# Designing a minibinder for a gammaproteobacterial cupin domain

The target is a cupin domain-containing protein from Gammaproteobacteria, and the sequence shown may be only one domain of it. The site is mostly a surface of β-strands and adjoining loops, where leucine, isoleucine and aromatic side chains lie among arginines.

Target sequence: MNLWPRKADEVIGEAYMRRWHLRRKPGGHNLYLHRYNGSDDDRALHDHPWRSISILLWGNLQEVTVDGQKRLWPLIPKFRSAEYAHRLTLESRFAITLFFTFPKEREWGFLCPNGWVHWREFTDESGQRTGDGCPE

Starting binder, a 73-residue helical miniprotein: MDESDREFLENIMAAFSSPDGDKSDDAYERLYRLLTDDDSDEIDEKEYEAFKNYMKENRDYLFFLFFFFFFFD

In silico complex, binder last:
Amino acid sequence: MNLWPRKADEVIGEAYMRRWHLRRKPGGHNLYLHRYNGSDDDRALHDHPWRSISILLWGNLQEVTVDGQKRLWPLIPKFRSAEYAHRLTLESRFAITLFFTFPKEREWGFLCPNGWVHWREFTDESGQRTGDGCPE
Amino acid sequence: MDESDREFLENIMAAFSSPDGDKSDDAYERLYRLLTDDDSDEIDEKEYEAFKNYMKENRDYLFFLFFFFFFFD
Repeated sequence: MNLWPRKADEVIGEAYMRRWHLRRKPGGHNLYLHRYNGSDDDRALHDHPWRSISILLWGNLQEVTVDGQKRLWPLIPKFRSAEYAHRLTLESRFAITLFFTFPKEREWGFLCPNGWVHWREFTDESGQRTGDGCPE
Repeated sequence: MDESDREFLENIMAAFSSPDGDKSDDAYERLYRLLTDDDSDEIDEKEYEAFKNYMKENRDYLFFLFFFFFFFD
């Protein structure tokens, strides 16, 4: 008998990341559990539509930013502005984060060589699969 | 609040609130299987034991984090 309530509520990026919606309130604050089986798309850094607090619960993740790469420390809350651009690299078999978001405040996208690109232009139309990436 | 989200939180809290024993171990195994998508009869026992011990050692803090952020407004 499985006492855990459900399979992941979302599967992202050819199943490299799964998301459970522990609390979801449209226009408000949300709480997610993320399981990473792979790294973020390495073609560009991305930002977010909201401010967030992330806590690595299990596994090893590194964070790449414009300033380089550094390890995320487990159980230490990390606040990020919506404009904070990064990508996560998985360094373990899987990783688990607790992820808290503030209300949406902008559209998100990718930092490309020729400038910021809306997620619809970088990913496929759904935003959950590989797209053409940065325009030339 | 979604009823399924409440049920998930209640299961996590039950796992973290139980004293060490068979019930607690069963809950951690189910969590591990859920997070790894592993329904097989055999799991990676070394990884699972490390996962379980880690969660048990940090359970009061993990319980606080889940509870705090779930009810944050």

All structures and effects on binding here are computed, and none has been tested experimentally. Each design mutates the baseline, meaning the best binder so far, and is compared with it.

At the start, the binder's first two helices gather around target Trp4 and Trp20. Its third helix runs past target Trp58 and Leu75, ending in phenylalanines that rest on the strands. Binder Asp5, Asp37, Glu47 and Asp73 form salt bridges with basic target residues.

## Asn11Asp and Met55Tyr

In the model, aspartate in place of Asn11 and tyrosine in place of Met55 render the binder far less sticky. Tyr55, on the third helix, gains packing and a backbone hydrogen bond at target Leu57, but binder Tyr54 stops packing there. Asp11 only grazes target Trp4, and binder Asp37 loses its salt bridge to target Arg35. The new contacts apparently come at the expense of existing ones.

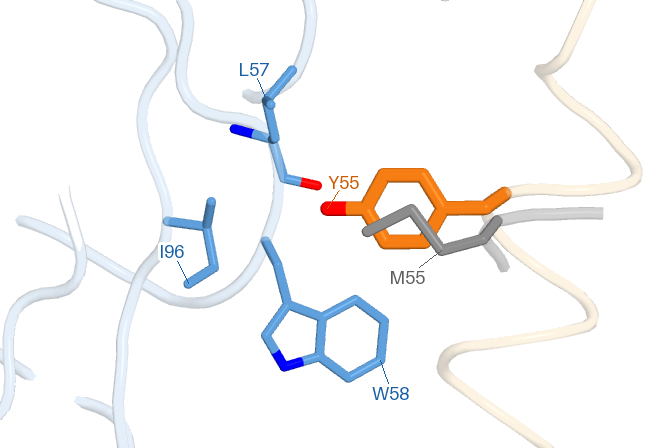
Tyrosine in place of Met55, with the old side chain gray, the new one orange, and target Leu57, Trp58 and Ile96 blue. Only one of the repeated predictions is pictured each time, with dashes for its possible hydrogen bonds; some don't hold up in repeat predictions, and the text doesn't count them.

## Leu62Phe and Phe72Met

The variant with phenylalanine in place of Leu62 and methionine in place of Phe72 is predicted to bind more weakly than the baseline. Phe62 reaches target Leu57 and Leu75, which leucine scarcely touched, while binder Phe66 loses target Leu33 and Leu57. Met72, in the tail, keeps target Phe100 but loses the backbone hydrogen bond to target Arg23. Extra bulk at 62 may displace a well-seated neighbor.

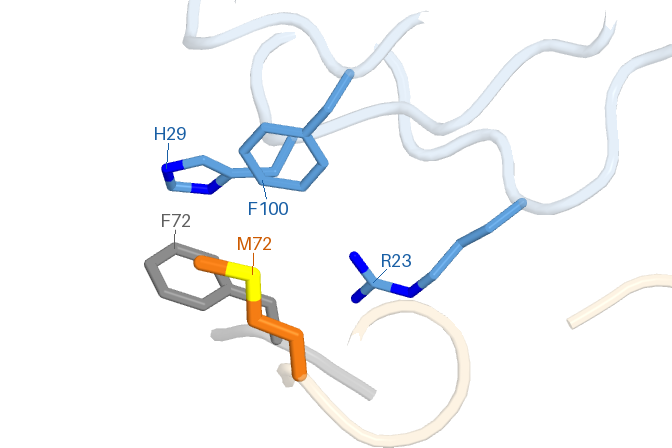
Methionine in place of Phe72, near target Arg23, His29 and Phe100.

## Asn11Asp, Glu47Arg and Leu62Val

With aspartate in place of Asn11, arginine in place of Glu47 and valine in place of Leu62, the binder is expected to bind much less tightly. No reliable pose emerges. Glu47, on the third helix, pairs with target Arg93 in the baseline, so repulsion is a plausible cause, though the other mutations may contribute.

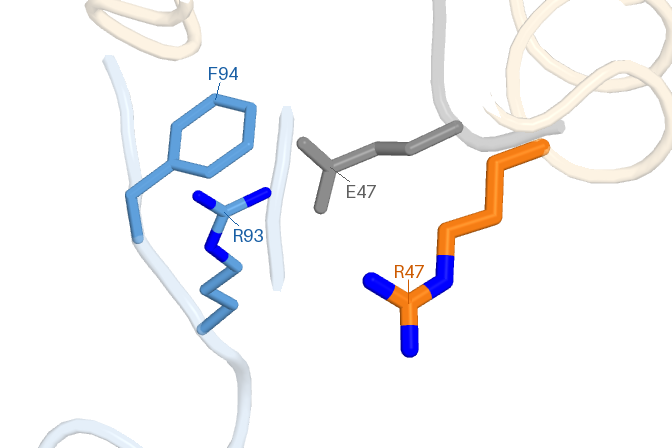
Arginine in place of Glu47, near target Arg93 and Phe94.

## Arg30Gly and Glu47Lys

Glycine in place of Arg30 and lysine in place of Glu47 sharply reduce predicted binding. Again the binder's placement is uncertain. Glycine removes a side chain that lay against target Trp4 and may loosen the second helix. Lysine repeats the charge reversal opposite target Arg93, strengthening the suspicion that a positive charge is unwelcome there.

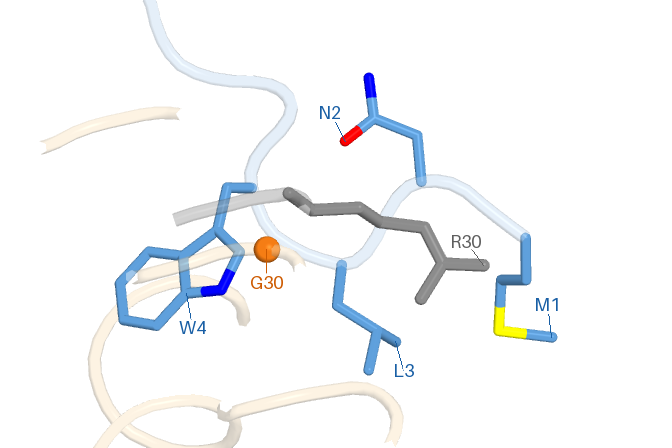
Glycine in place of Arg30, near target residues Met1 through Trp4.

## Phe69His and Phe70Leu

With histidine in place of Phe69 and leucine in place of Phe70, the variant and the baseline are predicted to bind about equally. The pose shifts. His69 lies against target Arg23 and Leu31, giving up Ile53, Ile55 and Phe100, and Leu70 has no consistent contact. Binder Phe68 takes over target Phe100, and binder Tyr32 hydrogen-bonds to target Arg93, which may compensate. The baseline stays.

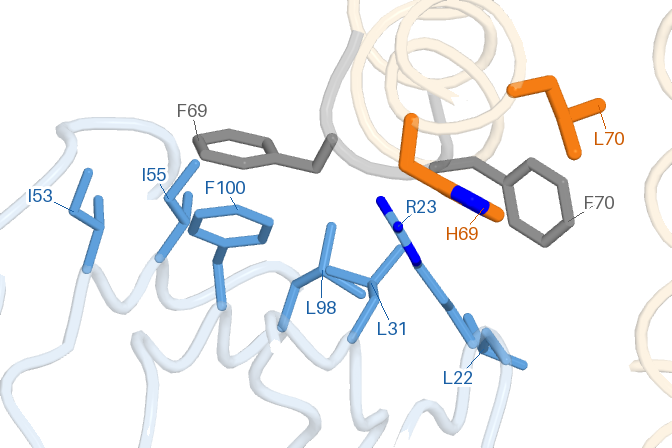
Histidine and leucine in place of Phe69 and Phe70, near target Leu22, Arg23, Leu31 and Phe100.

## Leu34Arg and Asp73Arg

With arginine in place of both Leu34 and Asp73, the binder is expected to hold far less tightly. Position 34, on the second helix, trades packing against target Trp4 and Trp20 for a like charge beside target Arg18. Arg73 touches target Arg23, but the salt bridges to that residue and Lys25 are gone. Both mutations bring positive charge to already positive patches, the likely problem.

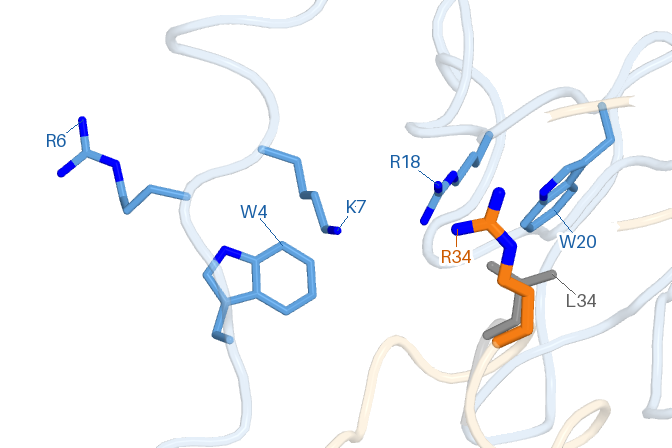
Arginine in place of Leu34, near target Trp4, Arg18 and Trp20.

## Glu7Asp, Leu35Arg and Tyr54Phe

Aspartate in place of Glu7, arginine in place of Leu35 and phenylalanine in place of Tyr54 leave the modeled binder much less sticky. Position 7 makes no steady contact either way, and Phe54 lets go of target Leu57. The likeliest cause is on the second helix, where Leu35 packed against target Trp20 and Ile96 and bonded through the backbone to target Arg35. Its replacement merely brushes target Arg18. The pose moves, and binder Thr36 and Asp37 also lose contacts.

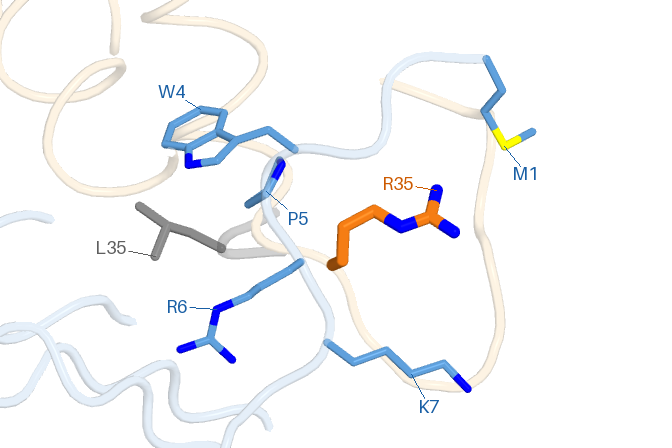
Arginine in place of Leu35, with the old binder laid onto the new pose, near target Trp4, Pro5 and Arg6.

## Tyr54Phe, Phe70Leu and Asp73Asn

The variant with phenylalanine in place of Tyr54, leucine in place of Phe70 and asparagine in place of Asp73 is predicted to roughly match the baseline, which is kept. Without a hydroxyl, Phe54 cannot bond to the backbone of target Leu57, but it still covers Trp58 and Leu75. Leu70 keeps target Leu22 and Leu31 and adds a backbone hydrogen bond to Arg23. Asn73 exchanges salt bridges for a hydrogen bond to the same arginine. These conservative substitutions seem to preserve enough of the interface.

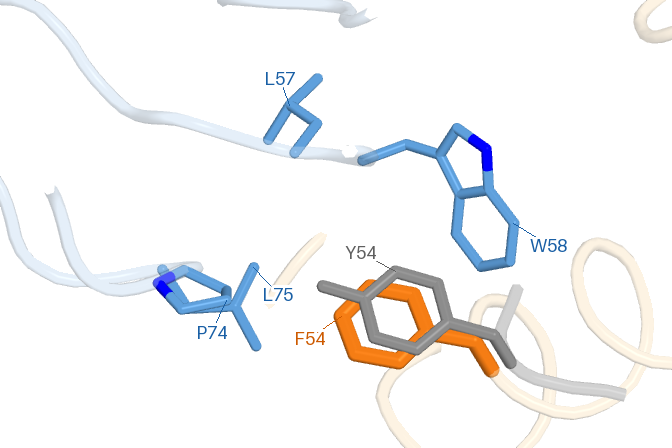
Phenylalanine in place of Tyr54, near target Leu57, Trp58, Pro74 and Leu75.

## Asp5His and Ala50Tyr

With histidine in place of Asp5 and tyrosine in place of Ala50, much weaker binding is expected. His5, on the first helix, hydrogen-bonds to target Asp9, relieving a like-charge pairing but giving up the salt bridge to target Arg6. Tyr50 adds packing on target Trp58, while binder Asp37 parts from target Arg35. The lost salt bridges may outweigh both gains.

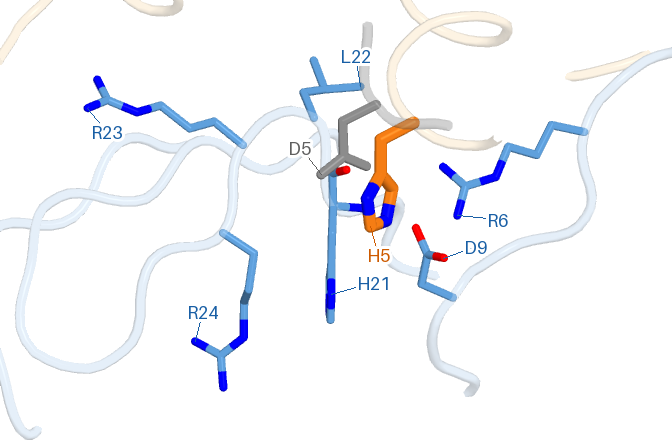
Histidine in place of Asp5, near target Arg6, Asp9 and His21.

## Ser4Glu and Tyr54Phe

Glutamate in place of Ser4 and phenylalanine in place of Tyr54 render the binder stickier in the model. Ser4, on the first helix, hardly touched target Arg6, whereas the longer, negative Glu4 forms a salt bridge with target Arg18. Binder Met1 also settles on target Leu22. Phe54 again keeps target Trp58 and Leu75 while releasing Leu57. The salt bridge is an appealing explanation, but neither mutation is tested alone.

Both are carried forward. In this new baseline, binder Asp5 and Phe8 pack against target Trp20, which Leu34 now only grazes.

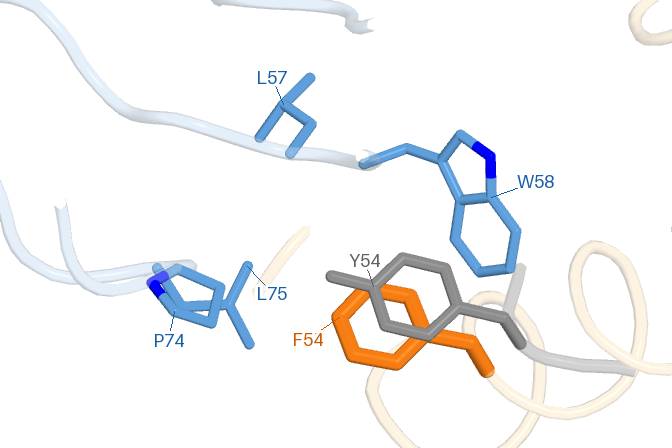
Phenylalanine in place of Tyr54, beside target Leu57, Trp58, Pro74 and Leu75.

## Glu4Pro, Leu34Gly and Leu62Phe

The variant with proline in place of Glu4, glycine in place of Leu34 and phenylalanine in place of Leu62 is predicted to bind far more weakly than the baseline. Pro4 forfeits the salt bridge to target Arg18, and binder Met1 and Asp5 lose contacts too. Gly34 offers almost no packing and may destabilize its helix. Phe62 again reaches target Leu57 and Leu75, apparently without making up the difference.

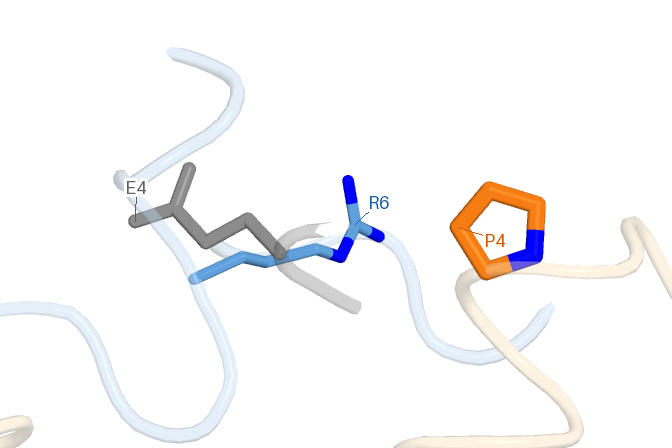
Proline in place of Glu4, with the old binder laid onto the new pose, near target Arg6.

## Asp5Glu, Tyr32Val and Leu35Val

With glutamate in place of Asp5 and valine in place of both Tyr32 and Leu35, the binder is expected to bind much less tightly. Val32 loses tyrosine's hydrogen bond to target Arg93 and its packing on Phe94. Val35 keeps target Ile96 but trades Trp20 for Leu33. As the pose shifts, Glu5 moves from target Trp20 and His21 to Arg23 and Arg24, and binder Glu4 loses its salt bridge. Valine is short and a poor helix former, which may unseat the second helix.

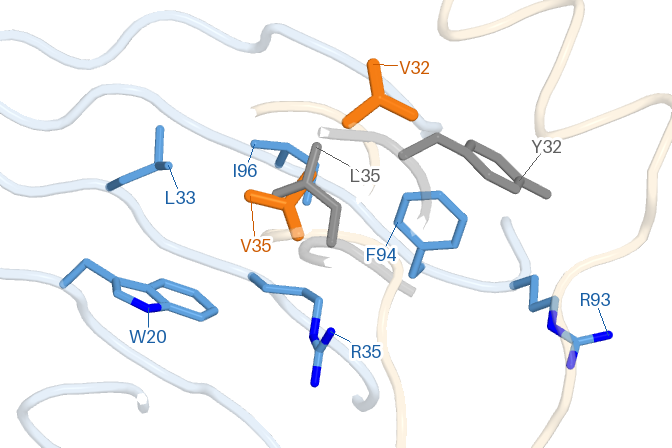
Valine in place of Leu35 and Tyr32, near target Trp20, Arg93, Phe94 and Ile96.

## Asp37Gly, Phe54Tyr and Leu65Phe

Glycine in place of Asp37, tyrosine in place of Phe54 and phenylalanine in place of Leu65 cause a large drop in predicted binding. Tyr54 recovers its hydrogen bond to target Leu57, and Phe65 adds target Pro77 to its contact with Ile55. However, Gly37, in the loop after the second helix, abandons the salt bridges to target Arg18 and Arg35. That loss is the most probable cause.

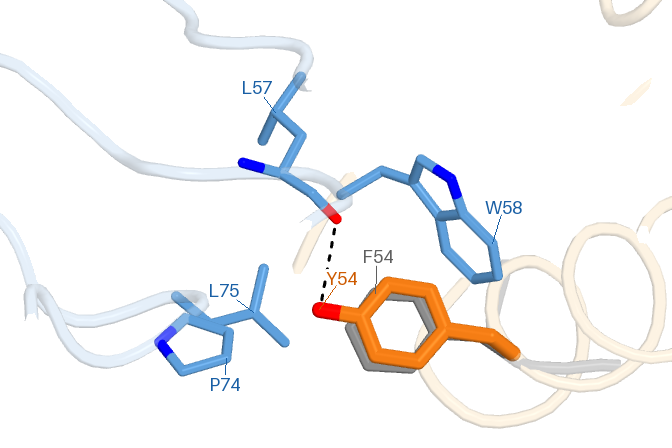
Tyrosine in place of Phe54, near target Leu57, Trp58, Pro74 and Leu75.

## Leu9Gln and Met55Phe

Against the baseline, the variant with glutamine in place of Leu9 and phenylalanine in place of Met55 is predicted to bind much more weakly. Both previously peripheral positions gain contacts: Gln9 hydrogen-bonds to the backbone of target Leu22, and Phe55 meets target Trp58. Yet the first helix changes partners, with binder Glu4 leaving target Arg18 and binder Asp5 leaving target Trp20 for Arg6. That exchange may be unfavorable, or Leu9 and Met55 may support the binder's own fold.

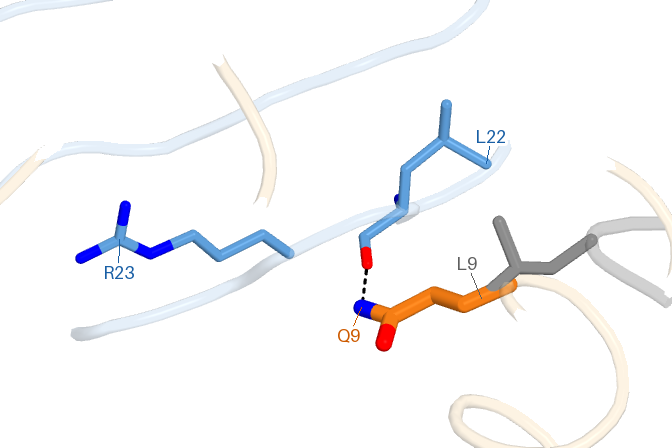
Glutamine in place of Leu9, near target Leu22 and Arg23.

## Asp37Leu, Glu47Met and Phe69Leu

With leucine in place of Asp37, methionine in place of Glu47 and leucine in place of Phe69, far weaker binding is expected. No trustworthy pose is found. Removing the acids probably matters, since they paired with target Arg18, Arg35 and Arg93. Leucine may also cover less of the hydrophobic patch beneath Phe69.

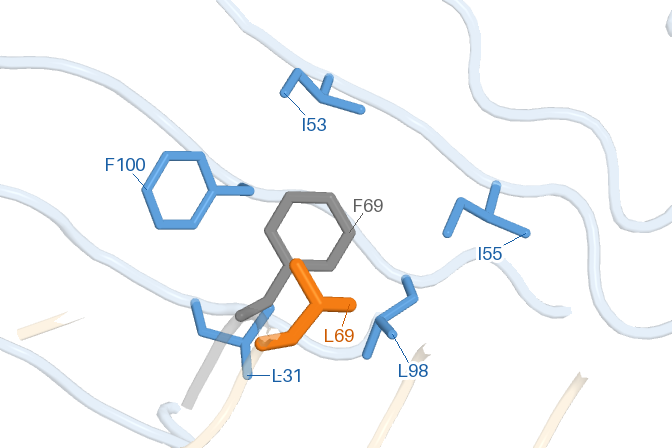
Leucine in place of Phe69, near target Leu31, Ile53, Ile55 and Phe100.

## Tyr32Arg, Phe51Ile and Phe71Ile

Arginine in place of Tyr32 and isoleucine in place of both Phe51 and Phe71 make the binder far less sticky in the prediction. The pose is unresolved, so only the old contacts offer clues. Arg32 could repel target Arg93, tyrosine's former partner, and Ile51 lacks the ring that lay against target Trp58. Phe71 had little contact to lose.

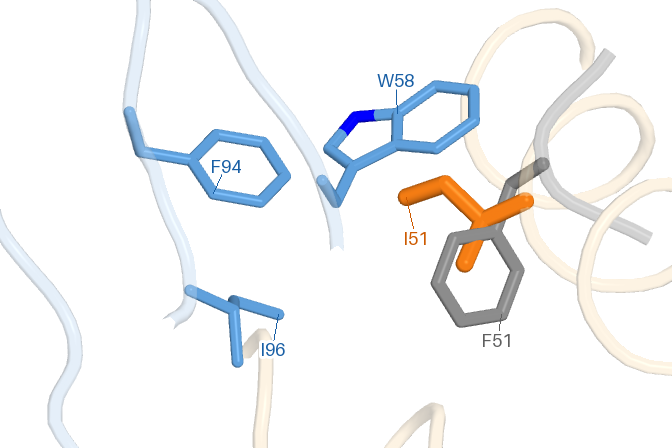
Isoleucine in place of Phe51, near target Trp58, Phe94 and Ile96.

## Leu34Trp, Phe69Tyr and Asp73Gln

The variant with tryptophan in place of Leu34, tyrosine in place of Phe69 and glutamine in place of Asp73 falls far below the baseline in predicted binding. Trp34 packs broadly around target Trp4 and Trp20, but the pose shifts. Tyr69 leaves target Ile53, Ile55 and Phe100 and bonds to the backbone of Leu22. Gln73 and binder Glu4 lose the salt bridges to target Arg23 and Arg18, respectively. The larger side chains may be forcing a poorer overall fit.

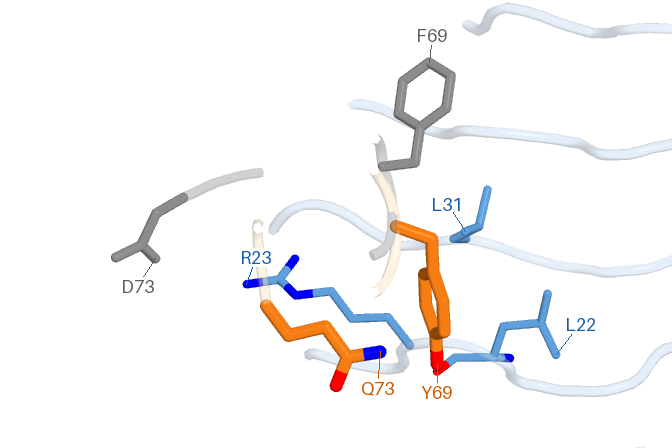
Tyrosine and glutamine in place of Phe69 and Asp73, with the old binder laid onto the new pose, near target Leu22, Arg23 and Leu31.

## Phe8Leu, Leu34Ile and Asp38Glu

With leucine in place of Phe8, isoleucine in place of Leu34 and glutamate in place of Asp38, the binder is expected to bind more tightly. Leu8 keeps target Trp20 and Leu33 while releasing Leu22, and Ile34 now packs against Trp20. Loop position 38 has no steady target contact before or after. A closer fit around the tryptophan could explain the gain, though no mutation is isolated. All three are kept.

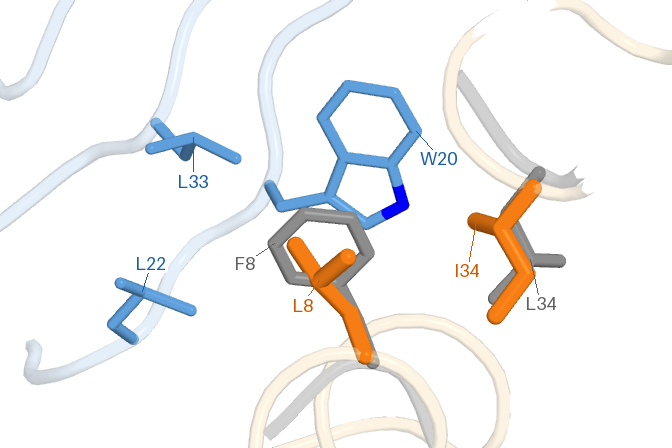
Leucine and isoleucine in place of Phe8 and Leu34, near target Trp20, Leu22 and Leu33.

## What the target wants from a binder

The last design is the best overall, with a confidently modeled interface and stronger predicted binding than the start. It carries Glu4, Leu8, Ile34, Glu38 and Phe54.

Final binder: MDEEDRELLENIMAAFSSPDGDKSDDAYERLYRILTDEDSDEIDEKEYEAFKNFMKENRDYLFFLFFFFFFFD

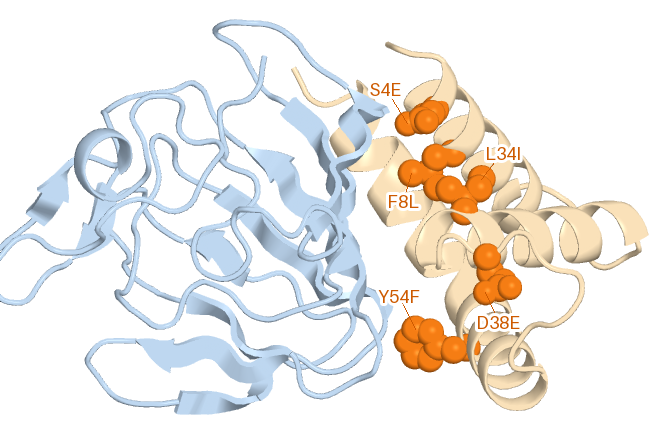
The final complex, with the target pale blue, the binder pale orange and side chains that differ from the start as orange spheres.

The predictions favor medium-sized aliphatic side chains around target Trp20, supplied by binder Leu8, Ile34 and Leu35. They also favor acids facing the target's arginines: Glu4 to Arg18, Asp37 to Arg18 and Arg35, Glu47 to Arg93, and Asp73 to Arg23.

Along the third helix, the favored surface is hydrophobic. Binder Phe51 and Phe54 cover target Trp58, binder Tyr61 packs on and hydrogen-bonds to target Leu75, and binder Leu65, Phe66, Phe69 and Phe70 cover the strands. The hydroxyl at 54 appears dispensable, and His69, Leu70 and Asn73 are tolerated in some combinations.

Because the mutations come in groups, individual preferences remain inferences. The predictions argue against positive charge at binder positions 32, 34, 35, 47 and 73, glycine in the second helix, and removing the acid at 37. Added bulk at 34, 50, 55, 62 or 65 also accompanies weaker predicted binding, often gaining a local contact while established ones slip away.